# A nanobody interface with acylphosphatase

The target was an acylphosphatase from the candidate phyla of Bacteria.

Target sequence: MAMAKARAIVRITGEVQGVGFRNFTVRKARPLGLSGYVQNLRDGSVRAEIEGERDQIEKLLEILKTEGPGQIENLEVIWSDYLDEFTGFGIQM

Starting nanobody, numbered sequentially: QVQLQESGGGLVQAGGSLRLSCAASGSISSIYRMGWYRQAPGKQREFVAISRDGFLRYAGSVKGRFTISRDNAKNTVYLQMNSLEPEDTAVYYCNVVTPSAEYWGQGTQVTVSA

Modelled complex:
């Protein structure tokens, strides 16, 4: 049975800007077949919207927590429907 | 919590225009993103247009015909739909994302007759 596709809306707080976090996220997301974006917000947090197979999204989030640069204080996820909204995965300025 | 009220849907002939509005009310401190999605009978809900942090993105099928805009003072997002085609017939849903949650409106019907 194929794994369900999903969308995750993610907010990441901590020491996550200016440390290569967005580039790391892109490098890890693309091989997992994920689409979406990662973006620095003015309040110092990072936002991502990620679409793809749910298990691959979960794998990316684990990689960010355990292997990502900087220091994550909190990673919040809102799960939503896959809507095929994105082409590729990149940094949104 | 947050309530969304869409308006502006209706019947229109091909080539015509409609303007949809969606007002967000309730306990809103900030909104990351507002957007429009649509669902035609027998199809999956699909992306139409979004506005976030000054960025606008459109589905390819509506680019050049639809314009999203946002009045942050009123927490309202608009969709100006020009050059409507029968294939644009769908229920249009407003979507709002805050730091803590995602919200969907009830939908407003747009019907484009040939």
């Amino acid at each position: 049975m194929a794994m369900a596709k999903a969308r995750a809306i993610v907010r990441i707080t901590g020491e996550v800007q200016g440390v290569g976090f967005r580039n790391f996220t892109v490098r890890k997301a693309r091989p997992l077949g994920l689409s979406g974006y990662v973006q620095n917000l003015r309040d110092g947090s990072v936002r991502a919207e990620i679409e793809g197979e749910r298990d691959q999204i979960e794998k990316l989030l684990e990689i960010l927590k355990t292997e990502g640069p900087g220091q994550i204080e909190n990673l919040e996820v809102i799960w939503s429907d896959y809507l095929d909204e994105f082409t590729g995965f990149g940094i949104q300025m | 919590q947050v309530q969304l009220q869409e308006s502006g849907g209706g019947l229109v002939q091909a080539g015509g225009s409609l303007r949809l509005s969606c007002a967000a009310s309730g306990s809103i401190s900030s909104i990351y993103r507002m957007g429009w999605y649509r669902q035609a009978p027998g199809k999956q809900r699909e992306f139409v247009a979004i506005s976030r942090d000054g960025f606008l993105r459109y589905a390819g099928s509506v680019k050049g015909r639809f314009t999203i805009s946002r009045d942050n003072a009123k927490n309202t997002v608009y969709l100006q739909m020009n050059s409507l085609e029968p294939e644009d017939t769908a229920v249009y849903y407003c979507n709002v994302v805050t730091p803590s949650a995602e919200y969907w409106g009830q939908g407003t019907q747009v019907t484009v007759s040939a």

All structures and outcomes described here are computational predictions, and none was tested by experiment.

## The three CDR loops

In step 1, the mutations L56I/V97I/P99T were strongly disfavored by the calculation relative to the starting design. In CDR3, V97 had rested against target I9 and P99 had grazed target R11 and E76, while L56 in CDR2 had no stable partner. The variant could not be reliably placed on the target, and no single mutation could be blamed.

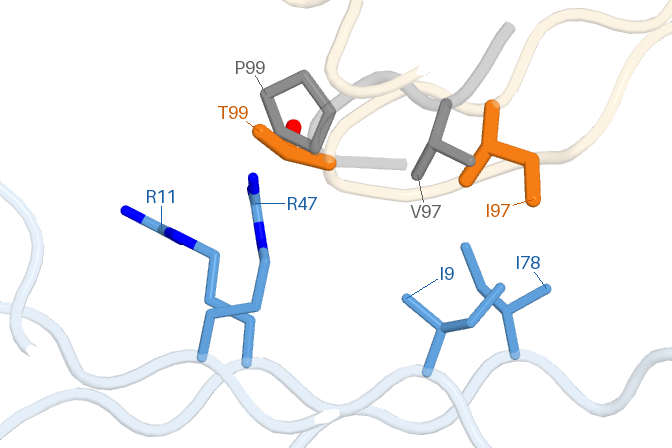
P99T and V97I near target I9, R11, R47 and I78, with old side chains gray, new ones orange and target residues blue. These views use one predicted model apiece and draw its polar contacts as dashes; the text follows the consensus of the predictions, so the two can differ.

Step 2 combined Y32V in CDR1 with R52N/D53Q in CDR2, and predicted affinity rose. V32 kept the contact with target L41 but gave up those with R11 and R47. R52 had lain near the like-charged target R47, whereas neutral N52 hydrogen-bonded to target Q39. Q53 traded a salt bridge to target R47 for contact with Q39 and a hydrogen bond to the N40 backbone. Neutral amides may suit this polar patch, although the mutations were not separated. The variant became the reference.

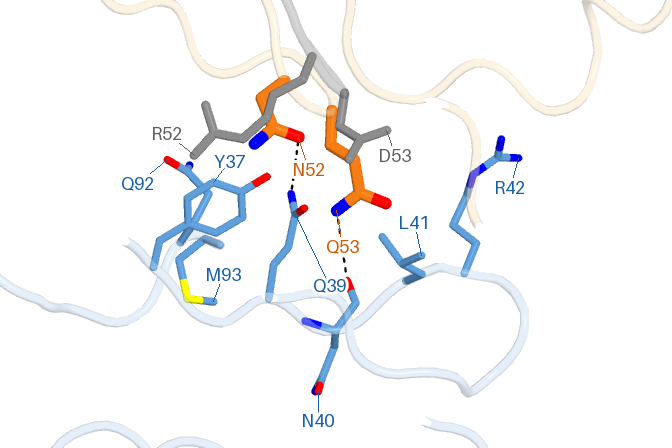
R52N and D53Q beside target Y37, Q39, N40, R42 and Q92.

With P99D in step 3, predicted affinity fell. Proline had lain against target R11 and L41, but aspartate only brushed R11, E76 and I78. Binder R33 also lost its salt bridge to target E85, and Q53 its hold on target Q39 and N40. A nonpolar ring apparently served better here than a negative charge, even beside an arginine.

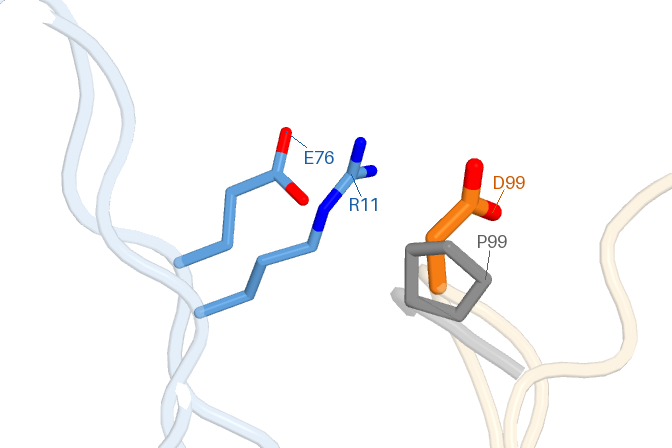
P99D near target R11 and E76, with the old binder superimposed on the new pose.

Step 4 introduced R33Y in CDR1, which the calculation heavily disfavored. R33 had formed salt bridges with target E49 and E85, despite lying close to target R7. Tyrosine cannot pair with these acids in the same way, which probably explains why no dependable binding pose emerged.

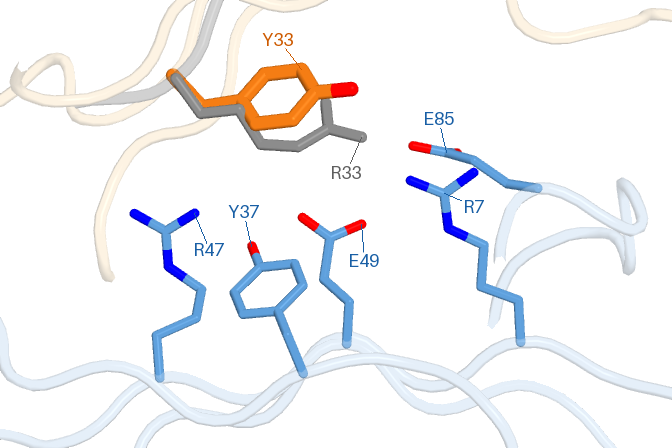
R33Y among target R7, E49 and E85, with the variant overlaid on the earlier pose.

V32I/R33Q/F55Y, in step 5, lowered predicted affinity sharply and left the pose uncertain. In the reference, V32 touched target L41 and F55 touched target M93. Removal of the charge at position 33 was a plausible cause, given step 4, but the other mutations may have contributed.

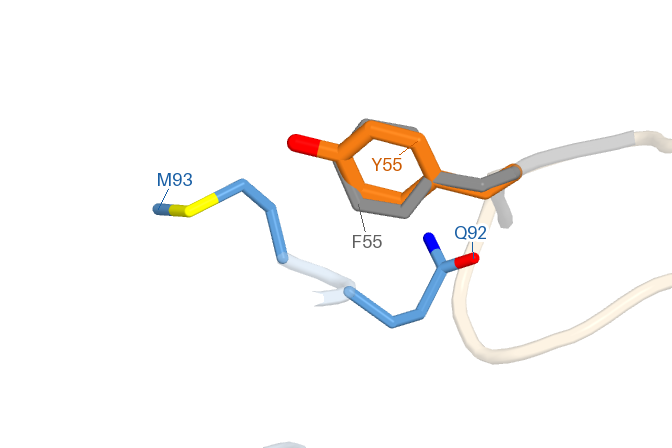
F55Y near target Q92 and M93, with the variant overlaid on the earlier pose.

## CDR2 and CDR3 along the target's strands

The calculation disfavored Q53R in step 6. Arginine preserved the hydrogen bond to the target N40 backbone but no longer lay against Q39, and a new contact between binder N52 and target Q92 did not compensate. The shorter, neutral glutamine seemed to fit better, perhaps also because target R42 was nearby.

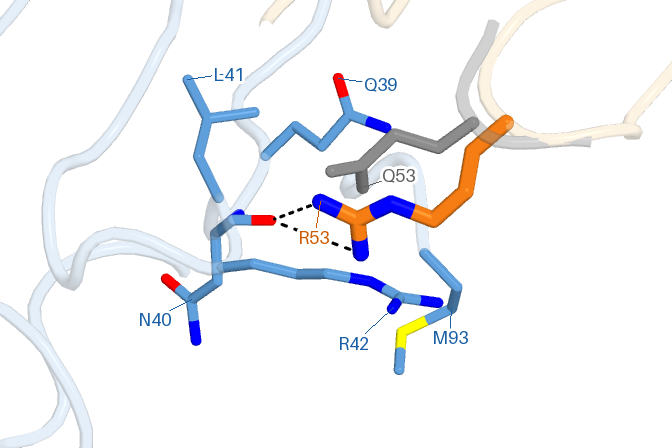
Q53R beside target Q39, N40, L41, R42 and M93.

Step 7, S100Y in CDR3, left predicted affinity essentially unchanged, and the reference was retained. Both residues merely skimmed target R11, E76 and I78, so the aromatic ring found little to engage. Elsewhere, binder R57 lost some contact with target E85.

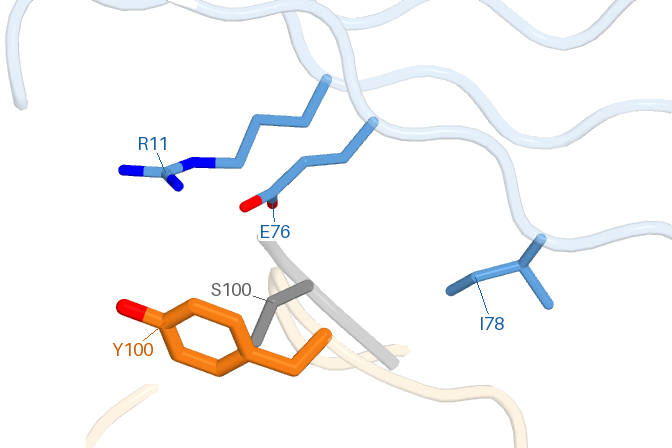
S100Y near target R11, E76 and I78.

V97L, in step 8, was favored by the calculation and became the reference. Valine had touched target I9 and R47, and leucine kept both while extending to E49. Its extra reach probably filled the space over these strands more completely, outweighing a lost hydrogen bond between binder E102 and target S80.

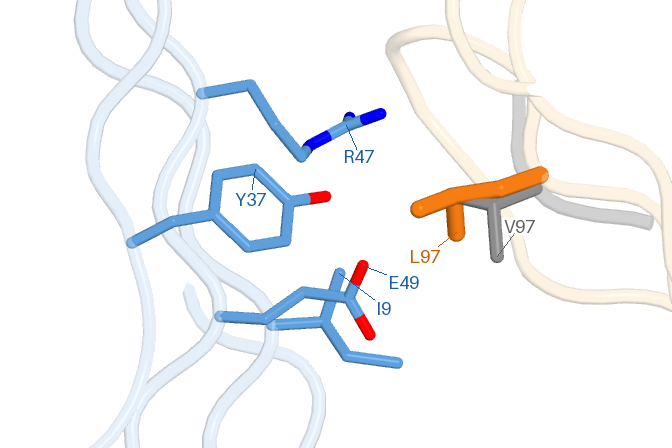
V97L with target I9, Y37, R47 and E49.

For V32I/L97K/P99G in step 9, predicted affinity dropped steeply, and no trustworthy pose was found. The mutations altered the residue touching target L41, put a positive charge where L97 had met target I9, R47 and E49, and removed the proline that lay against target R11 and bonded to R47 through its backbone. Charge repulsion and a more flexible loop were both possible causes.

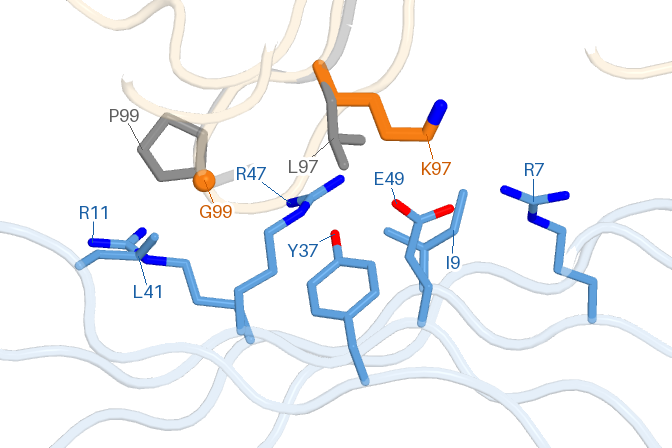
L97K and P99G near target I9, R11, L41, R47 and E49.

Step 10 made N52S/F55H/P99S, a combination that the calculation disfavored. S52 still hydrogen-bonded to target Q39, but H55 touched target Q92 instead of M93, and S99 stayed against target R11 without the backbone bond to R47. Binder Q53 shifted from target Q39 and M93 toward L41 and R42. The new contacts apparently did not repay the lost ones, though the cost could not be divided among the mutations.

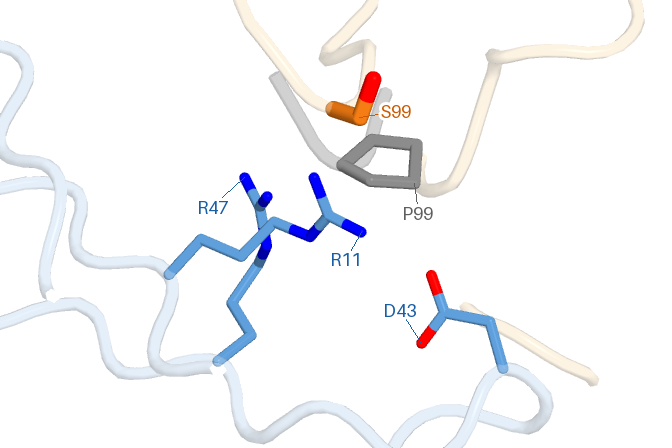
P99S near target R11, D43 and R47.

## Position 97 over target I9, R47 and E49

L97D caused a large fall in predicted affinity in step 11, with no credible pose. Aspartate would cover target I9 poorly and bring a negative charge close to target E49, costs that the neighboring R47 presumably could not offset.

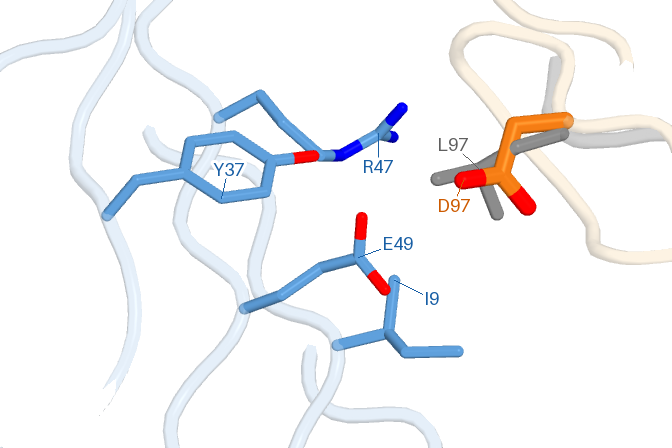
L97D near target I9, Y37, R47 and E49, with the variant overlaid on the earlier pose.

In step 12, L97F was strongly disfavored by the calculation, and its placement was again unreliable. Phenylalanine is hydrophobic like leucine, so its broad, rigid ring was the likely problem in the space bounded by target I9, R47 and E49.

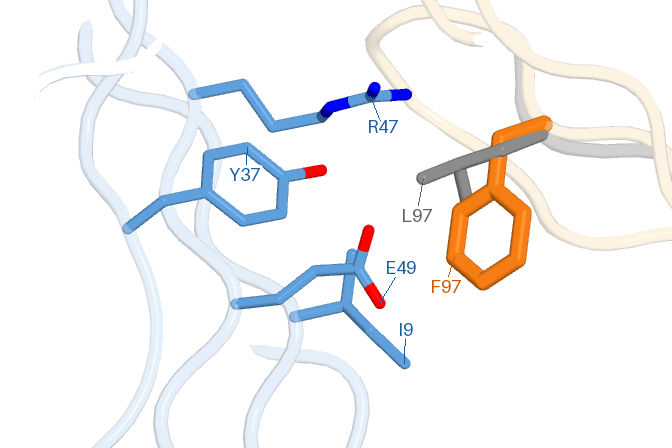
L97F with target I9, Y37, R47 and E49.

Predicted affinity held roughly steady with L97Q in step 13, and leucine was kept. Glutamine lay against target I9 and R47 and hydrogen-bonded to R47 and E49. Binder N52 and E102 gained hydrogen bonds, but the backbones of T98 and P99 lost theirs to target R47. The site thus appeared to accept a neutral side chain of about leucine's size, whether polar or not.

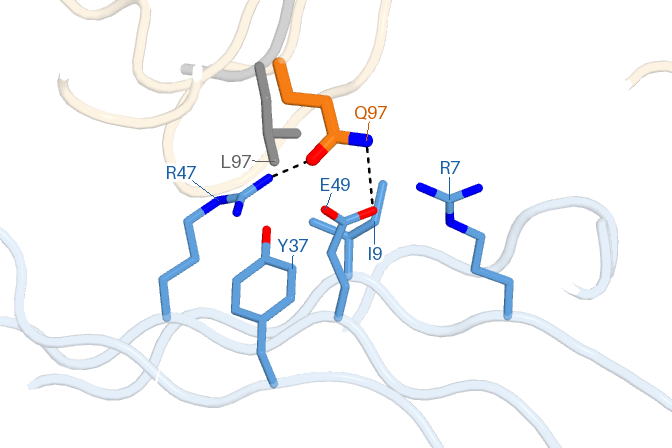
L97Q with target R7, I9, Y37, R47 and E49.

## The acidic patch and the surrounding loops

Step 14 exchanged one basic residue for another with R33K, and predicted affinity rose. Lysine retained the salt bridges to target E49 and E85 without arginine's close approach to target R7, which may have relieved repulsion. Binder E102 now paired with target R7 and hydrogen-bonded to S80, and framework R45 reached target L83, although a few contacts lapsed, including the hydrogen bond from binder Y37 to target R7. This variant became the reference.

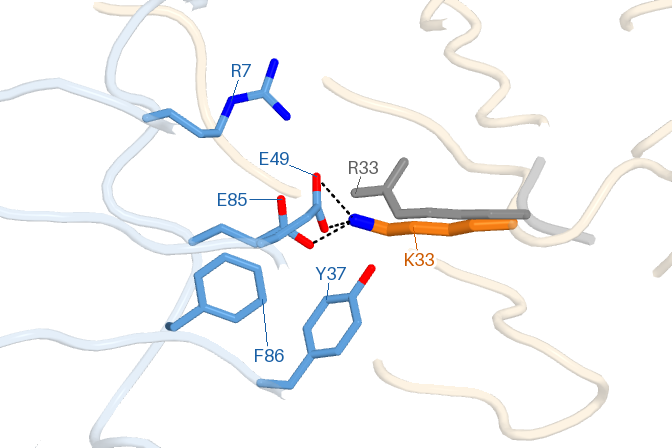
R33K among target R7, Y37, E49, E85 and F86.

The calculation strongly disfavored N52Y in step 15. Tyrosine lay against target Y37 and Q92 but lacked asparagine's hydrogen bond to Q39. The adjacent binder Q53 lost its contacts with target Q39, N40 and M93, suggesting that the bulky ring displaced CDR2.

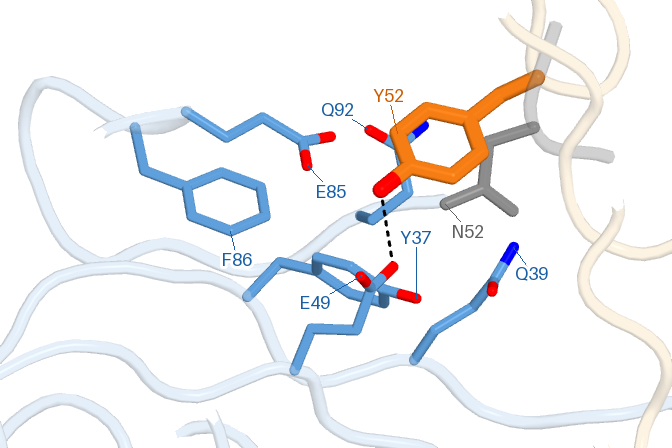
N52Y near target Y37, Q39 and Q92.

With K33Q/Q53Y/P99F in step 16, predicted affinity fell a long way and the complex could not be modelled with confidence. The mutations removed the charge facing target E49 and E85, the amide beside target Q39, and the proline against target R11 and L41. Any of these losses could have mattered.

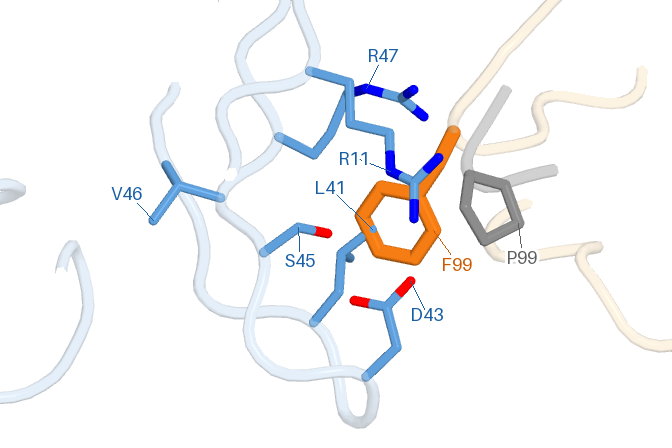
P99F near target R11, L41, D43 and R47, with the variant overlaid on the earlier pose.

T98L/S100G/A101P, all in CDR3, were disfavored by the calculation in step 17. L98 kept the backbone hydrogen bond to target R47, while positions 100 and 101 remained only loosely in touch with the surface around target I78. The contacts did not explain the decline.

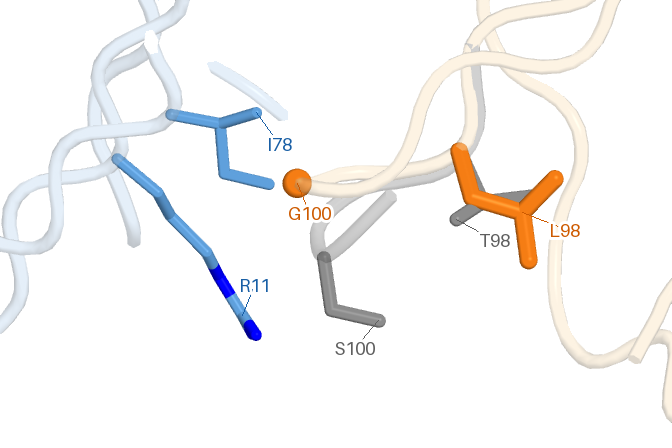
S100G and T98L near target R11 and I78.

Step 18 applied S30N/N52S/R57Q, and predicted affinity fell substantially. Position 30 in CDR1 had no lasting partner before or after, and S52 hydrogen-bonded to target Q39 and Q92. R57, however, had engaged both the side chain and backbone of target E85 and rested against F86, whereas Q57 scarcely reached E85. Binder F55 also left target M93. Loss of the arginine was a likely contributor, but it was not tested alone.

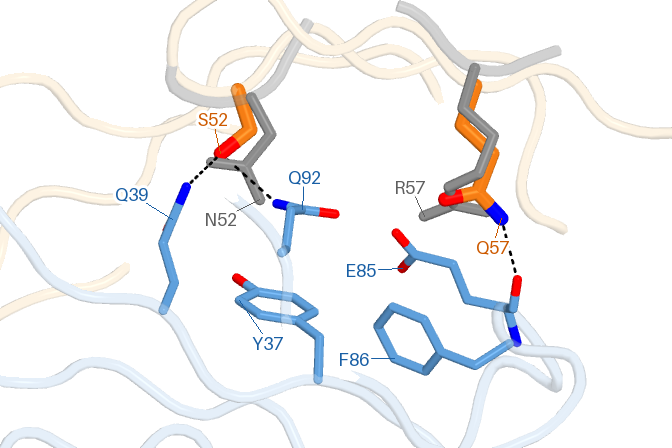
N52S and R57Q near target Y37, Q39, E85, F86 and Q92.

## The interface as a whole

The best design was the reference from step 14, carrying Y32V/R33K/R52N/D53Q/V97L. Its predicted affinity was far above that of the starting nanobody, and its interface was modelled with confidence.

Final sequence: QVQLQESGGGLVQAGGSLRLSCAASGSISSIVKMGWYRQAPGKQREFVAISNQGFLRYAGSVKGRFTISRDNAKNTVYLQMNSLEPEDTAVYYCNVLTPSAEYWGQGTQVTVSA

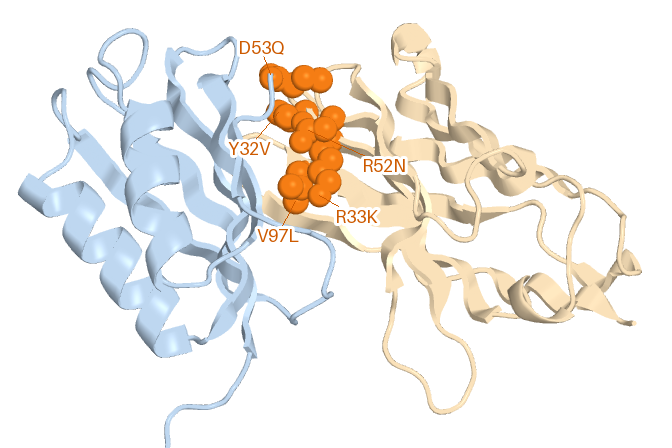
The final complex, with the target pale blue, the binder pale orange and side chains that differ from the start shown as orange spheres.

The predictions favored positive charge facing the target's acidic patch: lysine at binder position 33, between target E49 and E85, and probably arginine at 57, against E85 and F86. In CDR2 they favored neutral amides at 52 and 53, addressing target Q39 and nearby backbone, with F55 against target M93. In CDR3 they favored a medium-sized neutral residue at 97, leucine or glutamine, over target I9, and proline at 99 beside target R11 and L41. Binder V32 against target L41, E102 paired with target R7, and framework Y37, R45, F47 and W104 around target L83 and E85 completed the modelled interface, although their individual contributions were not isolated.

The calculations argued against removing the charge at 33, placing an aromatic ring at 52 or 97, introducing aspartate at 97 or 99, or putting arginine at 53. Added bulk at 100 brought no predicted benefit.